# Shaping an antibody Fv against yeast heat shock protein 42

The target is the sHSP domain of heat shock protein 42 from Saccharomyces cerevisiae.

Target sequence: RMDLPFSPEVNVYDTEDTYVVVLALPGANSRAFHIDYHPSSHEMLIKGKIEDRVGIDEKFLKITELKYGAFERTVKFPVLPRIKDEEIKATYNNGLLQIKVPKIVNDTEKPKPKKRIAIE

Starting Fv, numbered sequentially along each chain: VH: QVQLVQSGAEVKKPGASVKVSCKGSGYDFTDYSIHWVRQAPGQRLEWIGEIFPLWGSTYYNQKFKGRVTLTVDISASTAYMELSSLRSEDTAVYYCARLLADENGGIAFDVWGQGTLVTVSS VL: DVVMTQSPLSLPVTPGEPASISCRSSQSLLDSDGNNFLNWYLQKPGQSPQLLIYGASNRESGVPDRFSGSGSGTDFTLKISRVEAEDVGVYYCMQVGQYPITFGQGTKVEIK

The two are predicted to dock like this:
Amino acid sequence: RMDLPFSPEVNVYDTEDTYVVVLALPGANSRAFHIDYHPSSHEMLIKGKIEDRVGIDEKFLKITELKYGAFERTVKFPVLPRIKDEEIKATYNNGLLQIKVPKIVNDTEKPKPKKRIAIE
Amino acid sequence: QVQLVQSGAEVKKPGASVKVSCKGSGYDFTDYSIHWVRQAPGQRLEWIGEIFPLWGSTYYNQKFKGRVTLTVDISASTAYMELSSLRSEDTAVYYCARLLADENGGIAFDVWGQGTLVTVSS
Amino acid sequence: DVVMTQSPLSLPVTPGEPASISCRSSQSLLDSDGNNFLNWYLQKPGQSPQLLIYGASNRESGVPDRFSGSGSGTDFTLKISRVEAEDVGVYYCMQVGQYPITFGQGTKVEIK
């Protein structure tokens, strides 16, 4: 029987200039992560694998709640604001995969100088 | 087929509020933002704001911030626009529209509701 | 806000003749990938707006090939190669490159 990938839980943070996607993936091989963004469907596909590295004989196992093997998660985004897909960056520290997705922000994001109203 | 169907015309007095509904069908309602646009008589189209149903997140034109509230009822596939503290200048046809992105980088309103006339008069 | 300016605002035409509508944005609508965030809509009398052209030059499905869009950056043009009676209405350009989304004033095309 083929093993289906499991869907890891995810947090998505919508900050002023960035989306941040966070997955708890303890024991994952960070070199095997695949993170793809699909503009036409405005979704991100996150794939990888968590191997069981504990190595204790399965005959002793009494409670089985940890998930291992291939994983796959899709995250949908709003179409606007647009994102800088070439600037997506991911880090994996302490078992957390953190994906930063910068938004394309307007030039008017900088503080505007006060305008003096002309009296006519 | 993809459709957006809006609630009927409203007549309001200055200072009241109005709530317009927009029911989507023929697609996964949570996958696409719903935008609201109005058109006062003889004037250009004016963007009010948007809501992304999956997240419930909103973004408003600053002109309307503080007076407009966008909400969704996902189970009913319906978006709502509420505009408060109405003035005669708010008399307009109010449209909802679905925003779509395509594989070529295009972003556009591909489907519009039929419009809801809101008349504000004393 | 990005200001969208259309010309002409009124365009009486004879059926079978070409029509051309200009739209200028106060800021560039071109991104680093070469995409222009400029759309054209037609609002026929008594109807909701309908999408004609997206991305400055791409025809929406079902739109006749007599409609074409061109331009880049800040200057855009919608052309109708041979105007038909069903083409009457108000044409709007719209930018979606920056918040807030903004529209041109509209160009009323009517049969003279």
């Amino acid at each position: 029987r083929m093993d289906l990938p499991f869907s890891p839980e995810v947090n998505v943070y919508d900050t002023e200039d960035t989306y941040v996607v966070v997955l708890a993936l303890p024991g994952a091989n960070s070199r095997a992560f695949h993170i793809d963004y699909h503009p036409s469907s405005h979704e991100m596909l996150i794939k990888g694998k968590i191997e069981d590295r504990v190595g204790i004989d399965e005959k002793f196992l009494k409670i089985t709640e940890l998930k291992y093997g291939a994983f796959e998660r899709t995250v949908k985004f709003p179409v606007l604001p647009r994102i800088k897909d070439e600037e997506i960056k991911a880090t994996y520290n302490n078992g957390l995969l953190q994906i930063k997705v910068p938004k394309i922000v307007n030039d008017t994001e900088k503080p505007k100088p006060k305008k003096r109203i002309a009296i006519e | 087929q993809v459709q957006l169907v809006q609630s009927g015309a409203e007549v309001k007095k200055p200072g009241a509020s109005v709530k317009v509904s927009c029911k989507g069908s023929g697609y996964d309602f949570t996958d696409y933002s719903i935008h609201w646009v109005r058109q006062a008589p003889g004037q250009r189209l004016e963007w009010i704001g948007e809501i992304f149903p999956l997240w419930g997140s909103t973004y408003y034109n600053q002109k309307f911030k503080g007076r407009v509230t966008l909400t969704v009822d996902i189970s009913a596939s319906t978006a709502y626009m509420e505009l408060s503290s109405l003035r005669s200048e708010d008399t307009a046809v109010y449209y909802c529209a679905r925003l779509l992105a395509d594989e070529n980088g295009g972003i556009a309103f591909d489907v519009w509701g039929q419009g809801t006339l809101v008349t504000v008069s004393s | 806000d990005v200001v969208m300016t259309q010309s002409p605002l009124s365009l009486p035409v004879t059926p079978g003749e070409p029509a051309s509508i200009s739209c200028r944005s106060s800021q560039s609508l071109l991104d680093s990938d070469g995409n222009n965030f400029l759309n054209w809509y037609l609002q026929k009398p008594g109807q909701s707006p309908q999408l004609l052209i997206y991305g400055a030059s791409n025809r929406e499905s079902g739109v006749p090939d007599r409609f074409s869009g061109s331009g880049s950056g800040t200057d855009f043009t919608l052309k109708i190669s041979r105007v038909e009676a069903e083409d009457v209405g108000v044409y709007y350009c719209m930018q979606v490159g920056q918040y807030p989304i903004t529209f041109g004033q509209g160009t009323k095309v009517e049969i003279k």

All structures and outcomes described here are computational predictions; none comes from an experiment.

## Round 1: Heavy-chain W55V/L99D and light-chain Q98L

Heavy-chain W55V/L99D with light-chain Q98L ranks far lower than the starting design, which remains the parent, the design on which the next swaps are made. In the parent, heavy-chain W55 lies against target V12, D14, Y19, F77 and P78, heavy-chain L99 covers target V79 and L80, and light-chain Q98 grazes target N106.

The variant cannot be placed reliably on the target. Shrinking a broad aromatic contact and bringing a charge to a nonpolar patch are both plausible causes, but their effects cannot be separated.

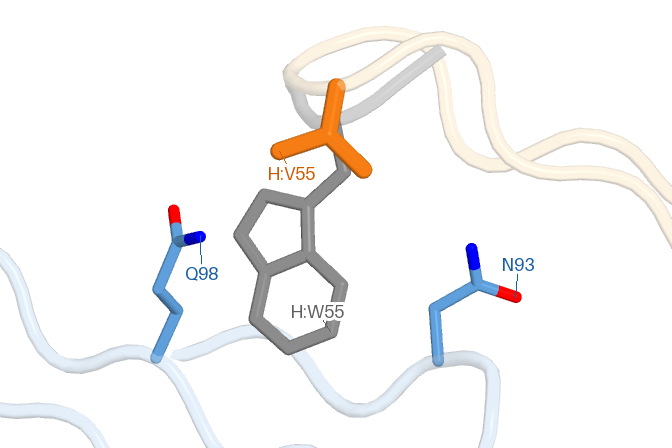
Heavy-chain W55V, with the old binder laid onto the new pose, the old side chain in gray, the new one in orange, and target N93 and Q98 in blue. Here and below, any dashes link polar atoms that lie close in one sampled model; the discussion ignores those that don't recur across predictions.

## Round 2: Light-chain D31E

Light-chain D31E scores about level with the parent and is not kept. Aspartate already forms a salt bridge with target R82. The longer glutamate preserves it, rests against that arginine and hydrogen-bonds to target N106. Other light-chain contacts appear, while heavy-chain I107 loses contact with target L80, so gains and losses may cancel.

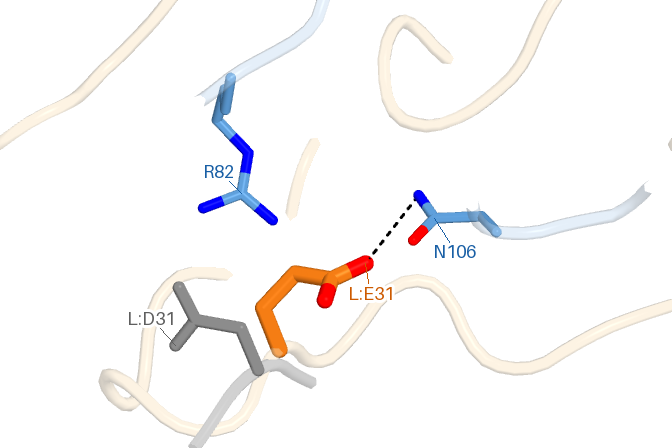
Light-chain D31E beside target R82 and N106.

## Round 3: Heavy-chain E50I

With heavy-chain E50I, the design scores far below the parent and is discarded. The glutamate only brushes target L80, yet the isoleucine variant has no dependable binding geometry. So faint a contact does not explain the loss; the glutamate may instead support the antibody's own loops.

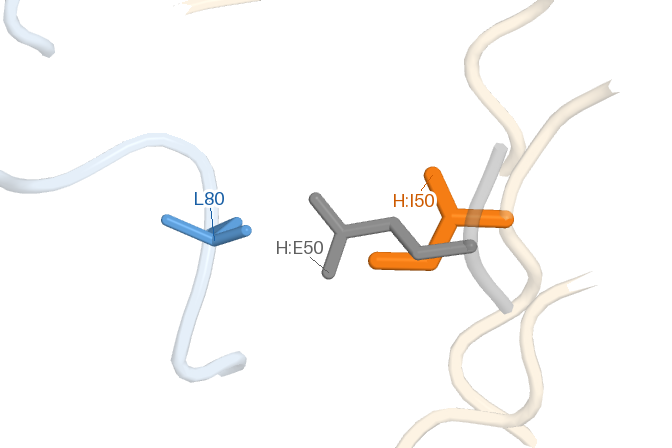
Heavy-chain E50I near target L80.

## Round 4: Heavy-chain E103S

Heavy-chain E103S leaves the ranking essentially unchanged, and the parent stays. This CDR-H3 glutamate leans on target S40, which the shorter serine hardly reaches. The salt bridge from heavy-chain D31 to target K76 also disappears, as does the contact of heavy-chain I107 with target L80. These interactions appear to contribute little here.

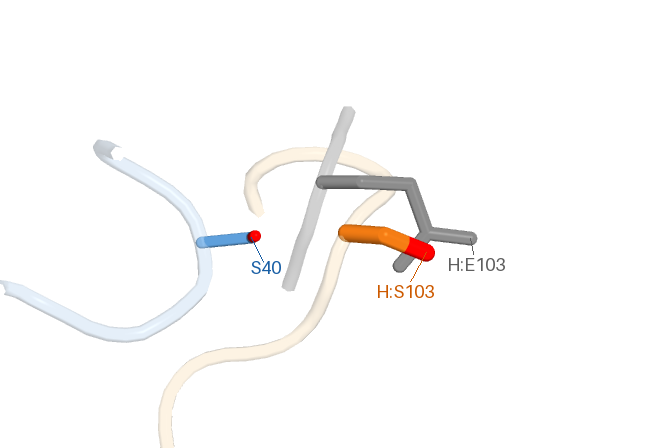
Heavy-chain E103S next to target S40.

## Round 5: Heavy-chain S33V

Heavy-chain S33V is predicted to diminish binding sharply and is dropped. The small CDR-H1 serine sits at the edge of target P78, and with valine the modelled complex becomes uncertain. Valine removes a hydroxyl and branches close to the backbone, where there may be little room.

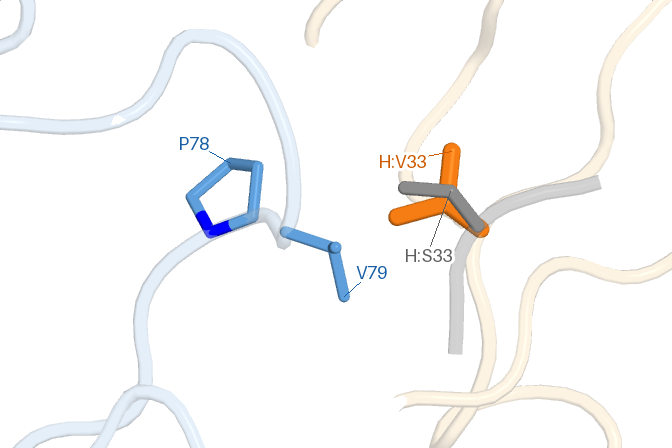
Heavy-chain S33V with target P78 and V79.

## Round 6: Heavy-chain S33L

Heavy-chain S33L probably ranks lower than the parent and is not adopted. Where serine only skims target P78, leucine reaches across target P78, V79 and L80. New contacts form elsewhere, but light-chain Y99 leaves target L80. Leucine branches farther out than valine and may fit more easily, yet nonpolar contact alone seems to bring no advantage here.

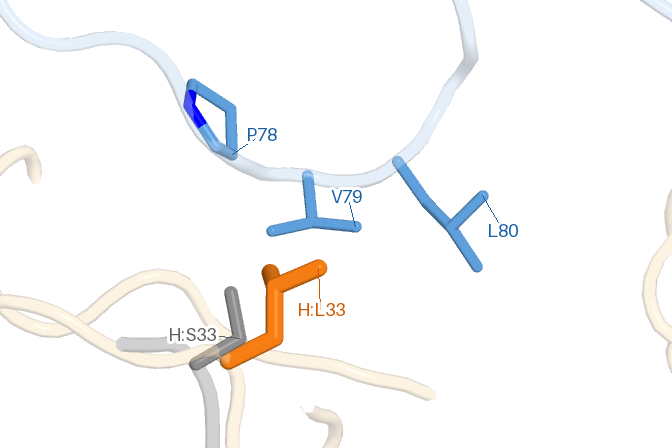
Heavy-chain S33L alongside target P78, V79 and L80.

## Round 7: Heavy-chain D102E

The swap heavy-chain D102E makes no clear difference to the ranking, so the parent stands. Aspartate has only a glancing contact with target S40, and glutamate finds no lasting partner. Heavy-chain I107 again slips off target L80. Position 102 appears peripheral enough to accept either acid.

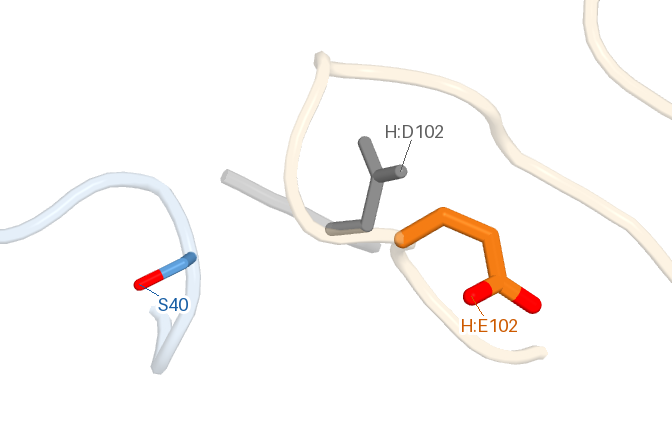
Heavy-chain D102E and target S40.

## Round 8: Heavy-chain W55Y

Heavy-chain W55Y is predicted to boost binding and gives the new parent. Tyrosine covers the same surface as tryptophan: target V12, D14, Y19 and F77 in the strands, and the adjoining P78. It also hydrogen-bonds to the backbone of target K76, while nearby heavy-chain S57 gains a hydrogen bond to target D14.

The smaller ring may preserve the aromatic contact while letting CDR-H2 settle into a better polar fit. The gain cannot be assigned to any single bond.

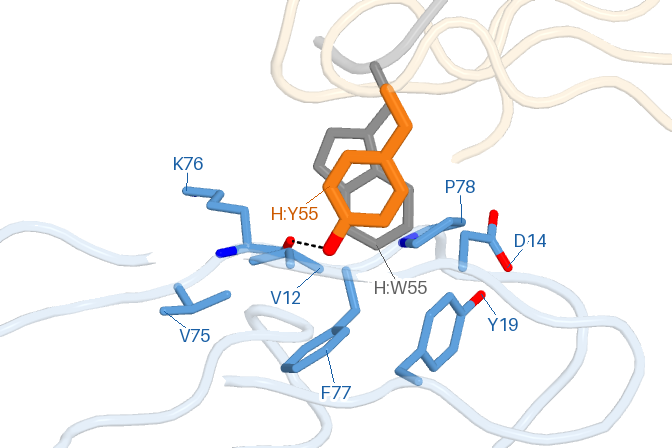
Heavy-chain W55Y among target V12, D14, Y19, V75, K76, F77 and P78.

## Round 9: Light-chain D31N/G97N

Light-chain D31N/G97N ranks about even with the parent, and the pair is set aside. Neutralizing light-chain D31 removes its salt bridge with target R82, and the asparagine rests against target D107. Light-chain G97 scarcely meets target R82 and T108, whereas N97 makes backbone and side-chain hydrogen bonds to that arginine.

Light-chain S32 also gains hydrogen bonds to target D107 and K112. The design seems to trade one way of holding target R82 for another of similar value.

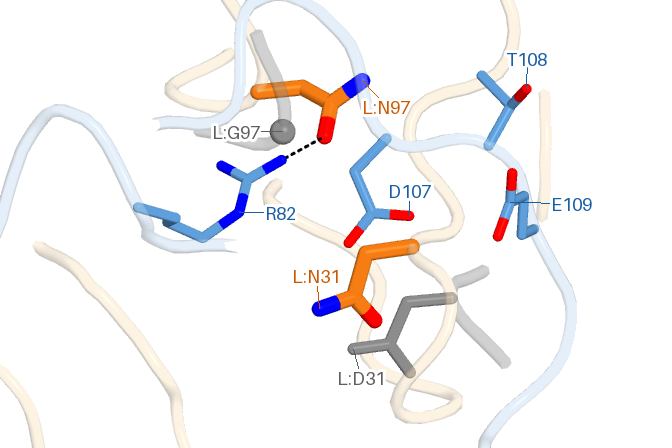
Light-chain D31N/G97N with target R82, D107, T108 and E109.

## Round 10: Light-chain Y99D

Light-chain Y99D scores far below the parent, which is retained. The tyrosine lies over target L80 and P81; aspartate gives up that surface and only grazes target N106. Light-chain D31 also ends up near the like-charged target D107, and a new salt bridge from heavy-chain D28 to target K76 does not rescue the design. A short carboxylate is probably a poor replacement for a ring that shields leucine and proline from water.

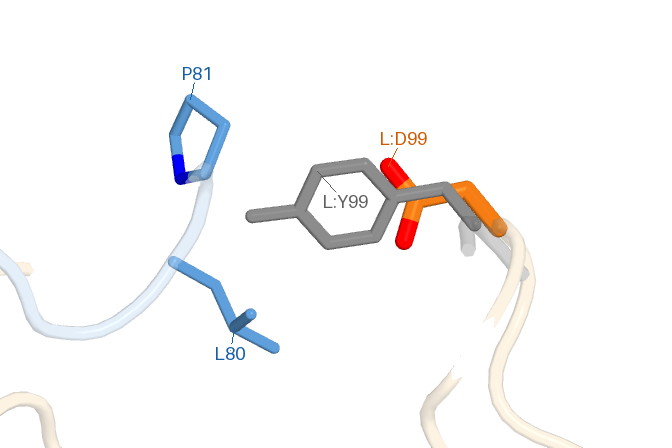
Light-chain Y99D beside target L80 and P81.

## Round 11: Light-chain D33R/G97N

Light-chain D33R/G97N ranks slightly higher, and both swaps pass into the parent. Light-chain D33 has no consistent partner in the outgoing parent, and in the starting design it sits near the similarly acidic target E86. Arginine instead forms salt bridges with target D85 and E86. Light-chain N97 again replaces glycine's faint contacts with hydrogen bonds to target R82, this time with light-chain D31 still present.

Matching the acidic patch plausibly helps, as may the fuller hold on target R82, but neither swap is tested alone.

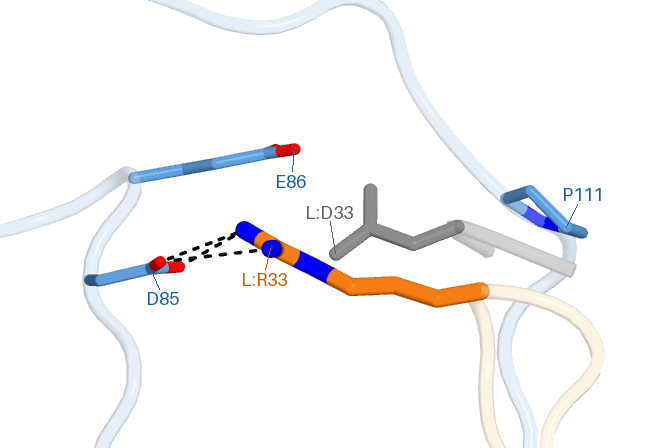
Light-chain D33R with target D85, E86 and P111.

## Round 12: Heavy-chain D28T/S33Q/A101G

Heavy-chain D28T/S33Q/A101G scores slightly above the parent, and all three swaps are carried forward. Heavy-chain position 28 has no persistent target contact before or after. Heavy-chain S33 has none in the outgoing parent either, but glutamine lies along target P78 and L80 and hydrogen-bonds to the L80 backbone.

Heavy-chain A101 rests on target V79, whereas glycine only skirts target S40, H42 and V79. Light-chain Y99 loses target L80 and gains a backbone hydrogen bond to target N106.

Unlike valine or leucine, glutamine offers a slender stem with a polar tip, which may suit exposed backbone among nonpolar side chains. The small gain nevertheless belongs to the swaps as a group.

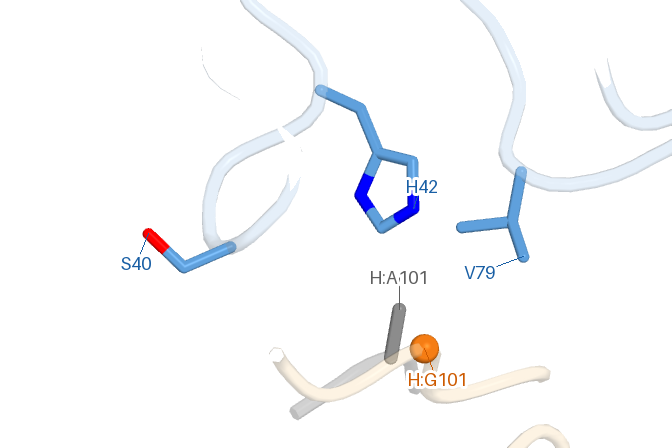
Heavy-chain A101G near target S40, H42 and V79.

## Round 13: Heavy-chain F52M

With heavy-chain F52M, the design ranks lower, so phenylalanine stays. Its ring touches target F77 and P78, while methionine keeps only P78. Heavy-chain Q33 no longer lies against target L80, and light-chain D31 loses its salt bridge to target R82, although heavy-chain D31 exchanges close contact with target K76 for a salt bridge. A rigid ring probably braces this surface better than a flexible thioether.

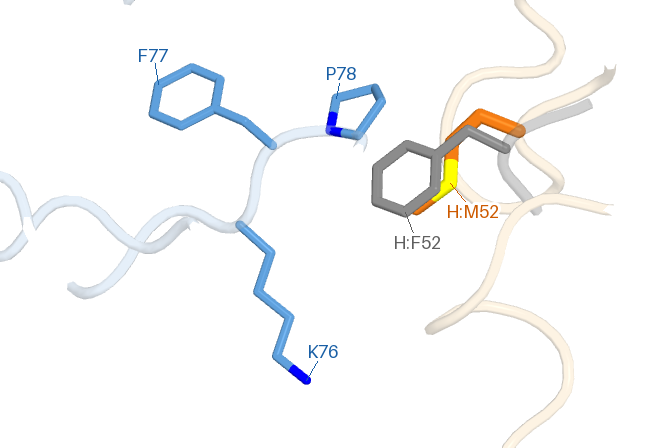
Heavy-chain F52M beside target K76, F77 and P78.

## Round 14: Heavy-chain Y55W and light-chain R33K/Y99E

Heavy-chain Y55W combined with light-chain R33K/Y99E is predicted to diminish binding greatly, and the parent is kept. Tryptophan retains the tyrosine's contacts, including the hydrogen bond to the target K76 backbone, so that bond is not unique to tyrosine. Light-chain K33 pairs with target D85 but loses E86.

Light-chain E99 hardly reaches target L80 and P81, giving up the ring's contact with P81 and the backbone hydrogen bond to target N106. Light-chain D31 also loses its salt bridge to target R82, and light-chain V96 leaves target L80. Round 10 makes the acid at light-chain position 99 a likely contributor, though the other swaps may share the cost.

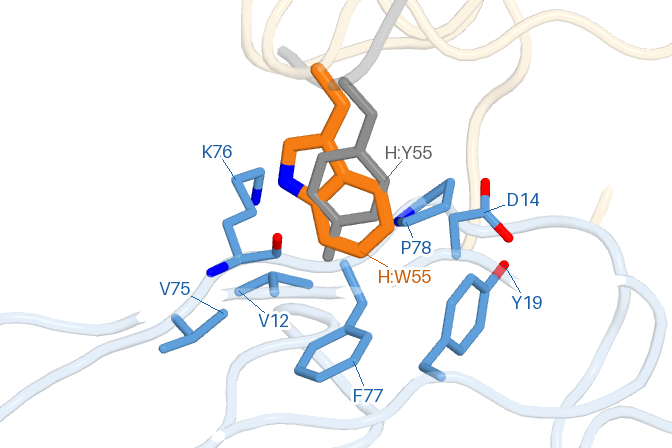
Heavy-chain Y55W among target V12, D14, Y19, V75, K76, F77 and P78.

## The final design

The best design comes from round 12 and ranks far higher than the start, with a confidently predicted interface. It carries heavy-chain D28T/S33Q/W55Y/A101G and light-chain D33R/G97N.

Final sequence: VH: QVQLVQSGAEVKKPGASVKVSCKGSGYTFTDYQIHWVRQAPGQRLEWIGEIFPLYGSTYYNQKFKGRVTLTVDISASTAYMELSSLRSEDTAVYYCARLLGDENGGIAFDVWGQGTLVTVSS VL: DVVMTQSPLSLPVTPGEPASISCRSSQSLLDSRGNNFLNWYLQKPGQSPQLLIYGASNRESGVPDRFSGSGSGTDFTLKISRVEAEDVGVYYCMQVNQYPITFGQGTKVEIK

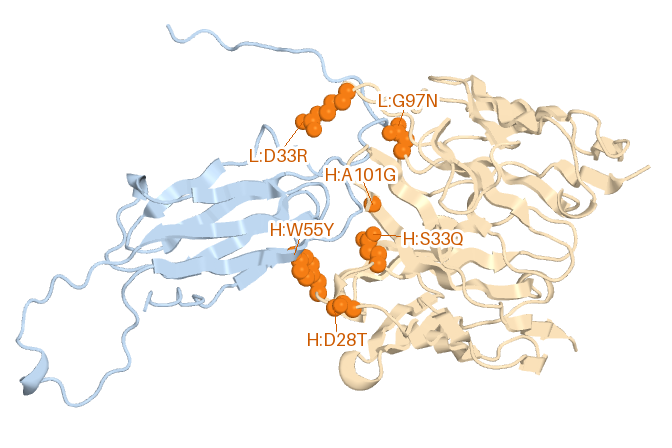
The final complex, with the target in pale blue, the binder in pale orange and the side chains that differ from the start as orange spheres.

## What this target wants from a binder

The predictions favor aromatic and aliphatic cover along target F77 to P81 and the neighboring strands. Tyrosine is preferred to tryptophan at heavy-chain position 55, and rings are favored at heavy-chain F52 and light-chain Y99. Heavy-chain L99 and I107 and light-chain V96 complete the nonpolar surface around target V79 and L80.

Around this core, the favored design supplies matching polar groups. Heavy-chain Q33 reaches the backbone of target L80, and heavy-chain S57 meets target D14. Light-chain D31, N97 and F37 offer target R82 an acid, an amide and a ring, while light-chain R33 complements target D85 and E86. Support for the new glutamine, asparagine and arginine comes only from combined swaps with slight gains.

The predictions disfavor an acid at light-chain position 99 and, in the heavy chain, methionine at 52, isoleucine at 50, and valine or probably leucine at 33. The swaps tried at heavy-chain positions 102 and 103 change little. Faint contact alone is therefore a poor guide to which positions can safely vary.